Nanobody mutants against serine protease Do

The target was serine protease Do from Rhodopirellula sp. SWK7, possibly a single domain of it: MKEEAVKKIADVAEQAETKAAEAKEIAEEAIGDVRTESAKVADRVKRPAWVGAKMESSSLVILSMVPFSPAAVSELKIGDQVISINGKQVHTIQDVKERLSATGAGEKMRLVISRGGVSRSISLTLGSMEDKQAVTSR

The starting nanobody (VHH), numbered sequentially along the chain: QVQLQESGGGLVQAGGSLRLSCAASGTISSFDIMGWYRQAPGKERELVAGIARDGTTDYADSVKSRFTISRDNAKNTVYLQMNSLKPEDTAVYYCAALSADSRFRLYWGQGTQVTVSS

Structure prediction before any mutation:
């Protein structure tokens, strides 16, 4: 009688430990599933992108480039005039901003520029706002 | 995976010299730009010097003519020769390396302390 009671208590404790372990495993699996879906959603949303070039607003001529930036590592040069971005002509800074917003961080952006009166095609890989912050105070 | 290991920091008297080194190891064998940033207590991090794969250099105005950046592409290593050191050069110096072949990837070292006493 006493031995049976002690055994029942031990069985209940073991079952509780088993259920706690199962609940933990289920929770860890669910957390992993949520993290996977969050990564898929993040990939579908265009991340704000960064080029690191300053241009004259009316002519779209490159005036300066931030060190350690997408512009600085590309074939882009100070004095280049931007003609088109991703196959669309640009005429204003707003046009440039619209093309940039349609291109996510880590994606390639294709430029046509005029240099010394000669058109050239340049490709550069965009950085993120985190990359921008790491190399600037802005 | 990429690792940047700085060396050569330390304590030096004003007017002295130090040479910083940063060796890159891992899956990237060549970087488009390598260089150095520094951060003093209570100040924002600033560019010190950068050097492109082709040897083109860029320096902060405050270190121009006193510091010389160089790189050894075969060793995947960047160097900073710091001459005529001043107390205002006191900072943590961070190695930076940039690769943008397929994706824009910016790597940072752990930092090395440079202290210039008067």
């Amino acid at each position: 009688m006493k031995e049976e009671a002690v055994k029942k208590i031990a069985d209940v404790a073991e079952q509780a430990e088993t259920k706690a372990a199962e609940a933990k495993e289920i929770a860890e699996e669910a957390i992993g599933d949520v993290r996977t879906e969050s990564a898929k959603v993040a990939d579908r949303v265009k991340r704000p992108a960064w080029v690191g070039a300053k241009m004259e607003s009316s002519s779209l001529v490159i005036l300066s480039m931030v060190p350690f930036s997408p512009a600085a590592v590309s074939e882009l040069k100070i004095g280049d005039q931007v003609i088109s971005i991703n196959g669309k002509q640009v005429h204003t800074i707003q046009d440039v901003k619209e093309r940039l917003s349609a291109t996510g961080a880590g994606e390639k952006m294709r430029l046509v520029i005029s240099r010394g009166g000669v058109s050239r095609s340049i490709s550069l890989t965009l950085g993120s706002m985190e990359d921008k912050q790491a190399v600037t105070s802005r | 995976q990429v690792q940047l290991q700085e060396s050569g920091g330390g304590l030096v008297q004003a007017g002295g010299s130090l040479r910083l080194s940063c060796a890159a190891s891992g899956t990237i064998s060549s970087f488009d730009i390598m260089g150095w940033y520094r951060q003093a207590p209570g100040k924002e991090r600033e560019l010190v010097a950068g050097i492109a794969r082709d040897g083109t250099t860029d320096y902060a105005d405050s270190v121009k003519s006193r510091f010389t950046i160089s790189r050894d592409n075969a060793k995947n290593t960047v160097y900073l020769q710091m001459n005529s050191l001043k107390p205002e050069d006191t900072a943590v110096y961070y190695c930076a390396a940039l690769s943008a072949d397929s994706r824009f990837r910016l790597y940072w070292g752990q930092g090395t302390q440079v202290t210039v006493s008067s």

All structures and binding outcomes here are a model's predictions, and none was measured in an experiment.

Mutant 1. M34V+L106F made the nanobody far less likely to bind than the starting design, by the model. M34 in CDR1 had only grazed target F68, while L106 in CDR3 had lain loosely against target F68, D131, A134 and V135. The mutant could not be placed on the target with confidence. Such light contacts did not explain the loss, and neither change could be singled out. The start remained the working design.

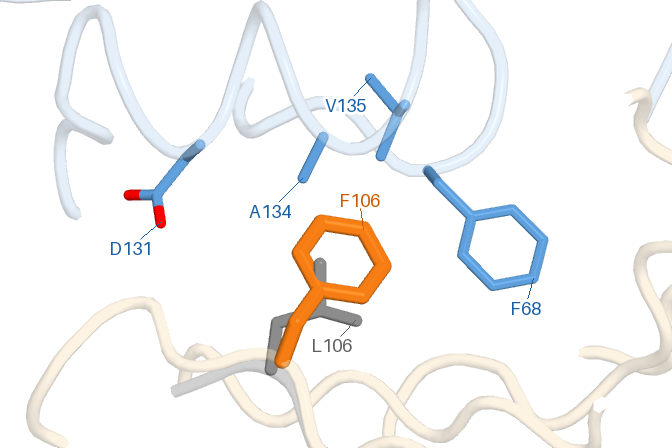
L106F beside target F68, D131, A134 and V135, with the old side chain in gray, the new one in orange and target residues in blue. Dashes in these pictures mark polar contacts in a single prediction; only those that persist from model to model count as bonds in the text.

Mutant 2. With F104L, predicted binding was much weaker. F104 in CDR3 had the widest reach of any binder residue, resting against target W50, S69, P70, G127 and D131, and the leucine version had no reliable binding mode. Leucine is hydrophobic too, so the site probably needed the size and flat face of the ring, a shape that suits tryptophan and proline neighbors.

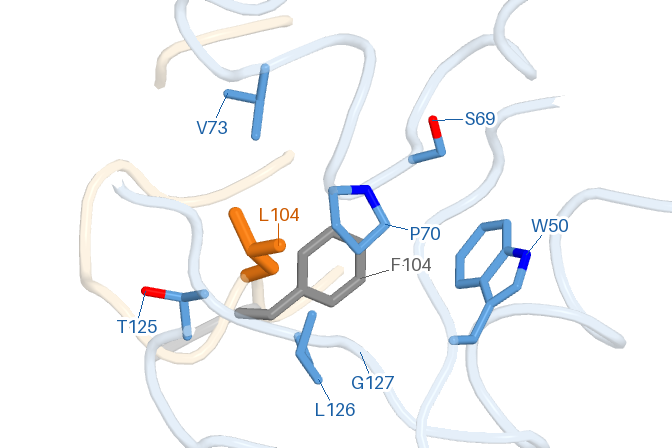
F104L laid onto the earlier design's pose, near target W50, S69, P70, L126 and G127.

Mutant 3. D32W+F104Y gave far weaker predicted binding. D32 in CDR1 had sat against target V73, and tryptophan put a much bulkier group there. Tyrosine kept the ring at binder position 104 but added a hydroxyl, which needs room and a hydrogen-bond partner. Either change could have upset the fit, and the model found no dependable complex to show which.

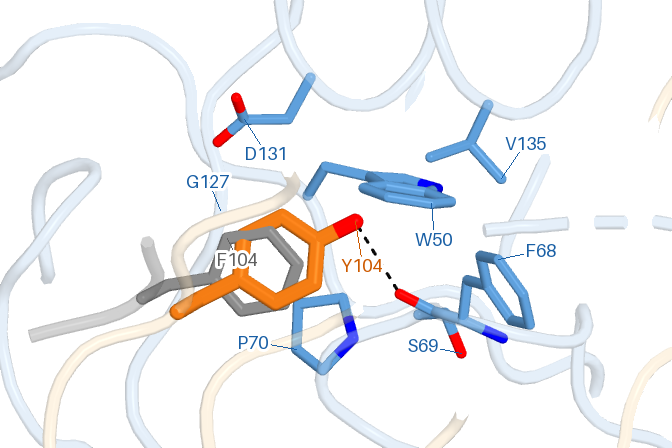
F104Y with target W50, F68, S69, P70, G127, D131 and V135.

Mutant 4. M34W left the nanobody much less likely to bind, by the model. The methionine had made only slight contact with target F68, and with tryptophan the placement became uncertain. This position usually points into the core of a nanobody, so a large rigid ring may have disturbed the support for CDR1.

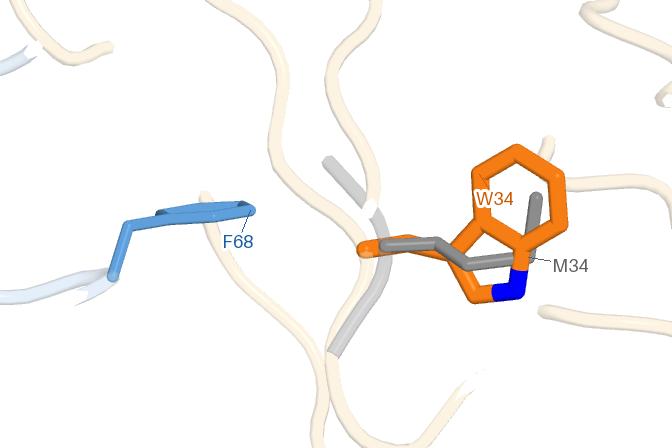
M34W superimposed on the earlier design's pose, next to target F68.

Mutant 5. Predicted binding fell steeply with D58K. D58 in CDR2 had just brushed target P67, and no convincing complex formed once it was lysine. The change reversed the charge and lengthened the side chain, but the one faint contact did not account for so large an effect.

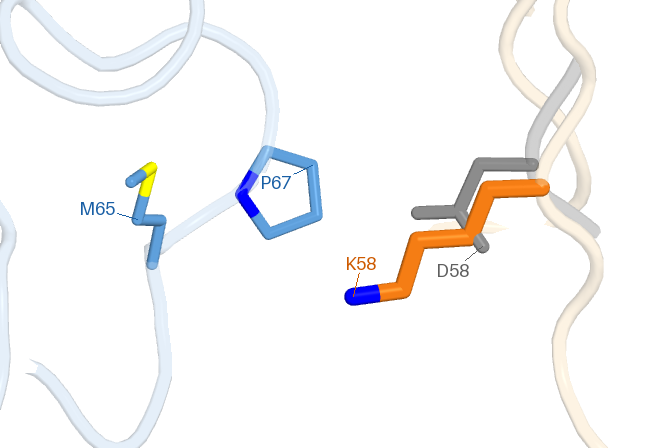
D58K near target M65 and P67.

Mutant 6. I33L+F104M was far less likely to bind, by the model. I33 in CDR1 had lain against target F68, A72 and V73, and leucine moved the branch point of that side chain. Methionine replaced the rigid ring beside target W50 and P70 with a flexible chain. No trustworthy pose emerged. The earlier F104L result cast suspicion on F104M, although this pair alone could not settle it.

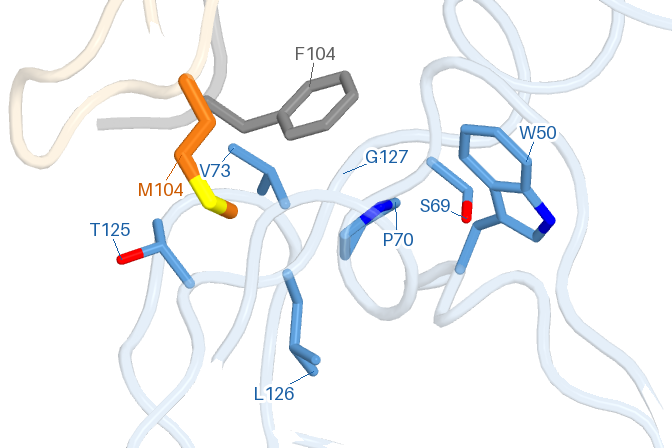
F104M overlaid on the earlier design's pose, among target W50, S69, P70, L126 and G127.

Mutant 7. I33L on its own left predicted binding about the same. Leucine kept the contacts with target F68 and V73 and gave up the one with A72, which therefore seemed dispensable. The tolerance for leucine also pointed to F104M as the likely cause of the loss in mutant 6. With nothing gained, the working design kept I33.

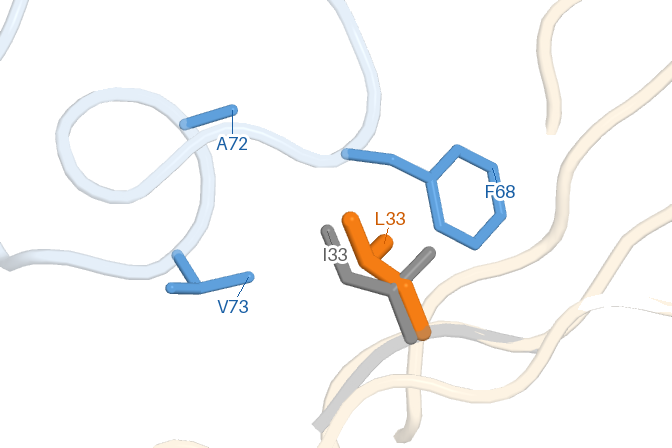
I33L against target F68, A72 and V73.

Mutant 8. A100D weakened predicted binding greatly. The small A100 in CDR3 had rested on V73, in a target helix, and the model could not dock the aspartate version with any certainty. A carboxylate pressed against valine would lose water without gaining a polar partner, which may have been the cost.

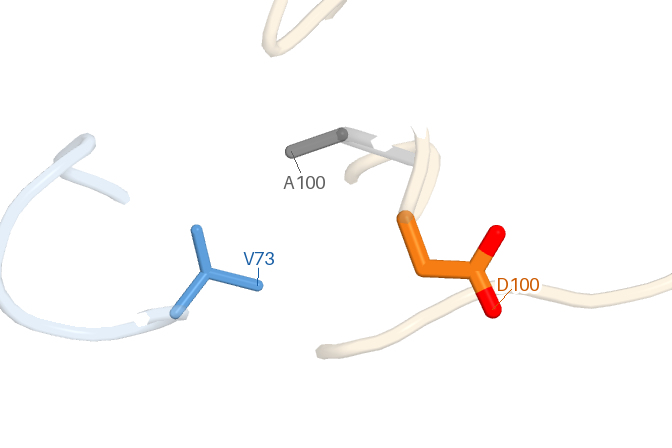
A100D placed on the earlier design's pose, beside target V73.

Mutant 9. For D58N+A100Y, predicted binding was far weaker. Asparagine removed the binder's charge near target P67, and tyrosine put a large ring where alanine had met target V73. The complex was no longer well defined. Crowding at position 100 was plausible, but so was a need for the acid at 58, since both substitutions tried there had removed it.

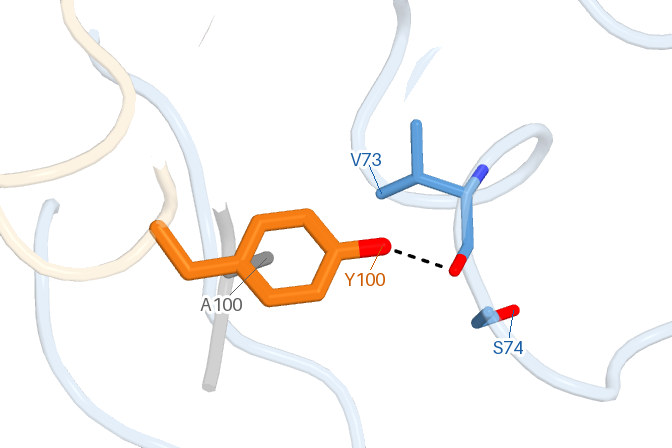
A100Y near target V73 and S74.

Mutant 10. G35M made binding much less likely, by the model. G35 in CDR1 had been in marginal contact with target F68, whose ring was surrounded by binder I33, Y37, L47, A96 and L98. The mutant had no credible pose. Glycine probably left open the space that this ring occupied, and methionine would have filled it.

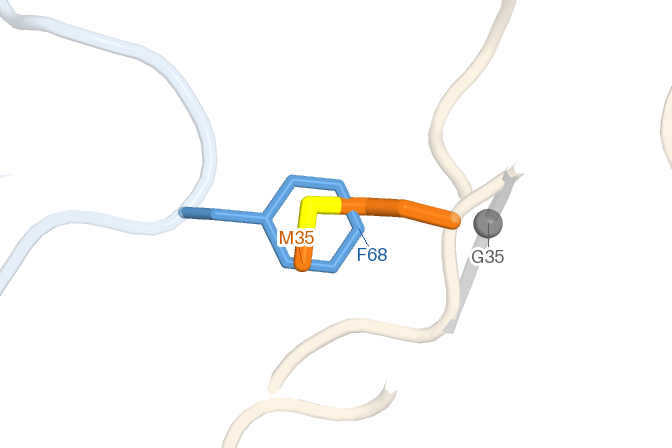
G35M set on the earlier design's pose, next to target F68.

Mutant 11. F104N brought a large drop in predicted binding. The binder's broad contact with target W50, S69, P70, G127 and D131 gave way to an uncertain placement. Asparagine is small and polar, and its capacity for hydrogen bonding apparently could not make up for the missing ring.

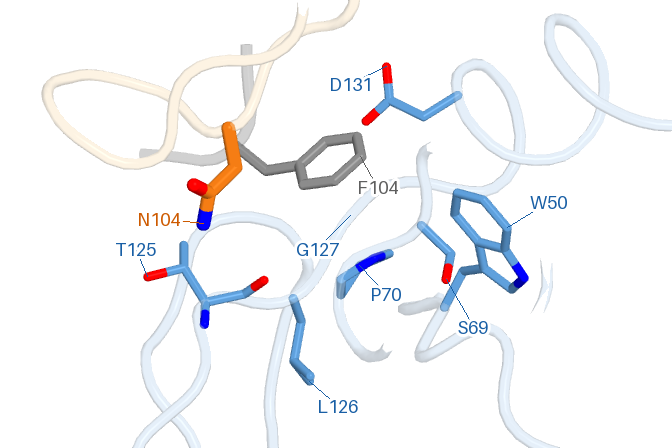
F104N laid onto the earlier design's pose, with target W50, S69, P70, G127 and D131.

Mutant 12. With F104Q, the nanobody was again far less likely to bind, by the model. Glutamine reaches further than asparagine, yet it yielded no reliable complex either. Taken with the leucine and methionine results, this suggested that neither length nor hydrophobicity alone could stand in for phenylalanine beside target W50 and P70.

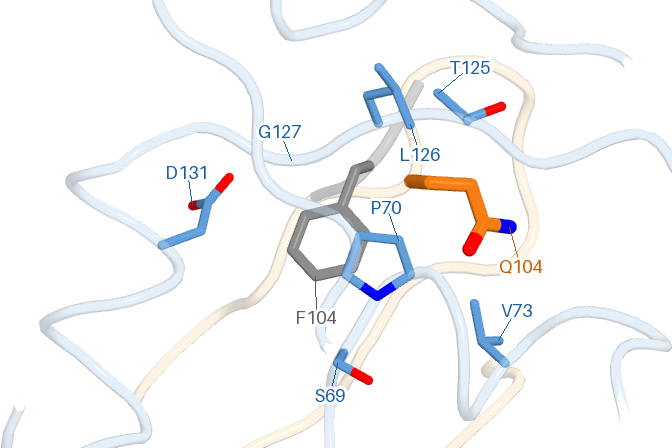
F104Q superimposed on the earlier design's pose, near target S69, P70, L126, G127 and D131.

Mutant 13. I33Q gave stronger predicted binding. Glutamine lost the contact with target A72 but still lay against F68 and V73, and its amide formed a hydrogen bond to the F68 backbone, which isoleucine's side chain cannot do. Elsewhere, binder Y37 gained a hydrogen bond to the backbone of target V135, binder F104 reached target L126, and binder L106 settled against V135, while binder A100 drew away from V73. The benefit may have come from this wider reseating as well as from the new bond at 33. The mutant became the working design.

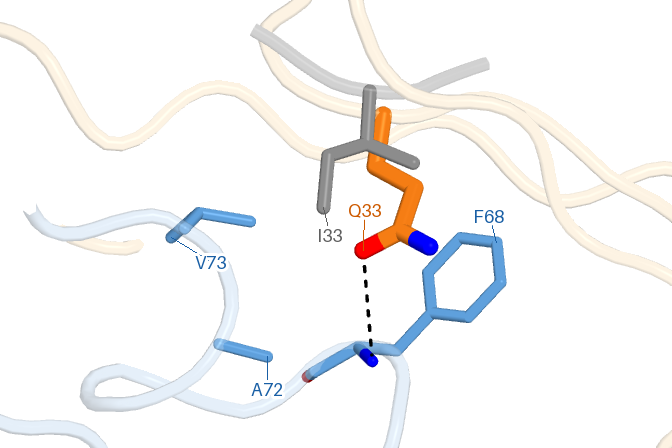
I33Q with target F68, A72 and V73.

Mutant 14. F104M+L106G, made on the new working design, was much less likely to bind, by the model. It removed the ring that now touched six target residues, including L126, along with the leucine side chain that covered target V135. The model could not settle on a binding mode. Both changes took away nonpolar packing, and glycine may also have loosened CDR3, but their shares could not be separated.

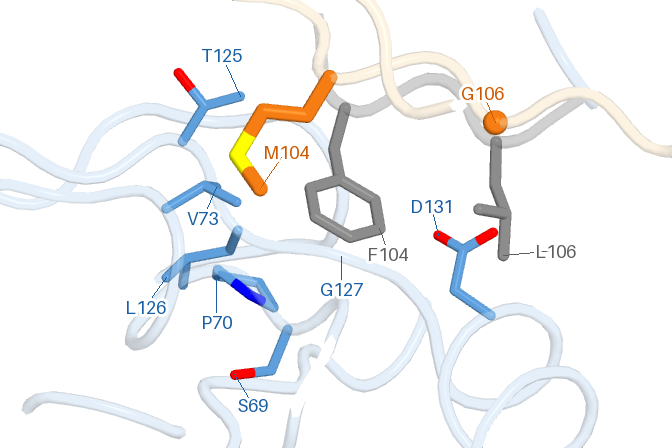
F104M+L106G overlaid on the earlier design's pose, with target S69, P70, L126, G127 and D131.

Mutant 15. Predicted binding was far weaker with G35L+A96L. Binder G35 had bordered target F68, and A96 at the base of CDR3 had pressed directly against it. No dependable pose remained with leucine at both. As with G35M, the likely explanation was that extra bulk filled the hollow for F68, although neither leucine was tested alone.

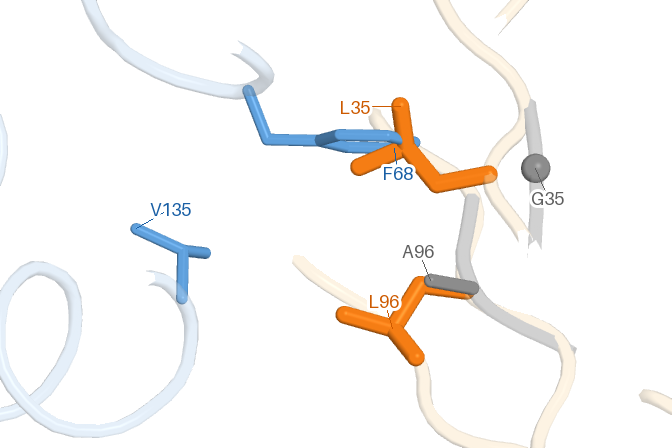
G35L+A96L placed on the earlier design's pose, near target F68 and V135.

Mutant 16. Q33M+S102D was more likely to bind than the working design, by the model. Methionine gave up the hydrogen bond to the target F68 backbone, kept the contacts with F68 and V73, and added P67, which binder D58 now also met more closely. A long, unbranched nonpolar chain may have suited this hydrophobic stretch. In CDR3, S102 had skimmed target K108 and T125, and aspartate did the same while also brushing target G106. Its charge could have complemented K108, but no salt bridge appeared. Neither change could be credited alone, and both were carried into the working design.

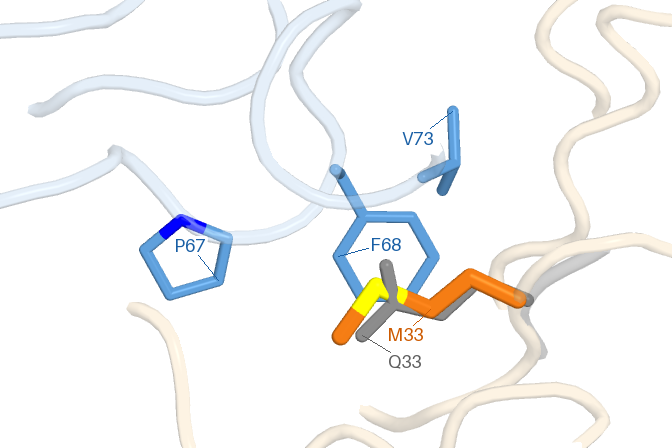
Q33M against target P67, F68 and V73.

Mutant 17. R103I made predicted binding weaker. Arginine and isoleucine at this CDR3 position each made only glancing contact with target T125, so the contacts did not explain the decline. A branched hydrophobic residue may have suited the loop less well than a flexible charged one. The working design kept R103.

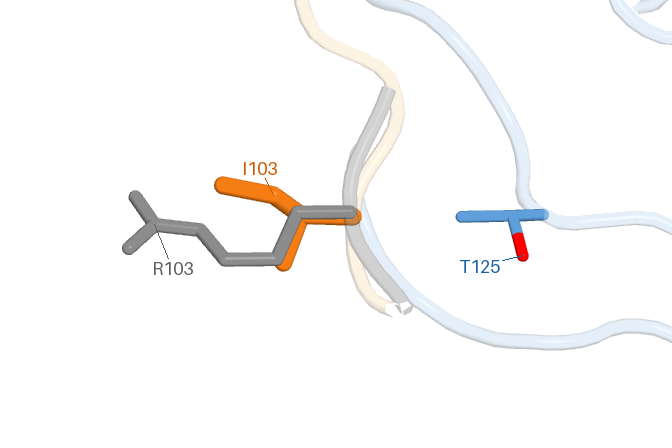
R103I beside target T125.

The best design was mutant 16, which differed from the start by I33M+S102D and had far stronger predicted binding, with a confidently modelled interface: QVQLQESGGGLVQAGGSLRLSCAASGTISSFDMMGWYRQAPGKERELVAGIARDGTTDYADSVKSRFTISRDNAKNTVYLQMNSLKPEDTAVYYCAALSADDRFRLYWGQGTQVTVSS

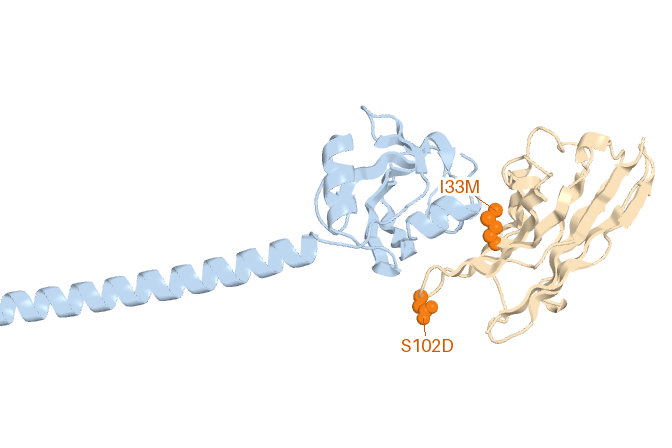
The whole final complex, with the target in pale blue, the binder in pale orange and the side chains that differ from the start as orange spheres.

The predictions favored a binder built around two aromatic rings. The target's F68, on a loop, fitted among binder M33, Y37, L47, A96 and L98, with a small residue apparently needed at binder position 35 and perhaps at 96. The binder's own F104 lay against target W50, S69, P70, L126, G127 and D131, and every mutant that replaced it was far less likely to bind, by the model, although tyrosine and methionine were tried only alongside other changes.

Position 33 was the adaptable one. Leucine was neutral, glutamine helped, and methionine did best in company with D102, suggesting a preference for a long, unbranched side chain over target F68 and V73. On the target helix carrying A134 and V135, binder Y37, L106 and W108 supplied nonpolar packing, with Y37 also hydrogen-bonded to the V135 backbone. Polar contacts completed the final model, including a salt bridge from binder E44 to target R138 and a backbone hydrogen bond between binder D101 and target K108, though no mutant tested these two binder residues.

The predictions argued against losing the ring at binder position 104, adding bulk at 34 or 35, placing an acid at 100, putting lysine at 58 or replacing R103 with isoleucine. Several of those positions hardly touched the target, so a light contact was no sign that a residue was free to change.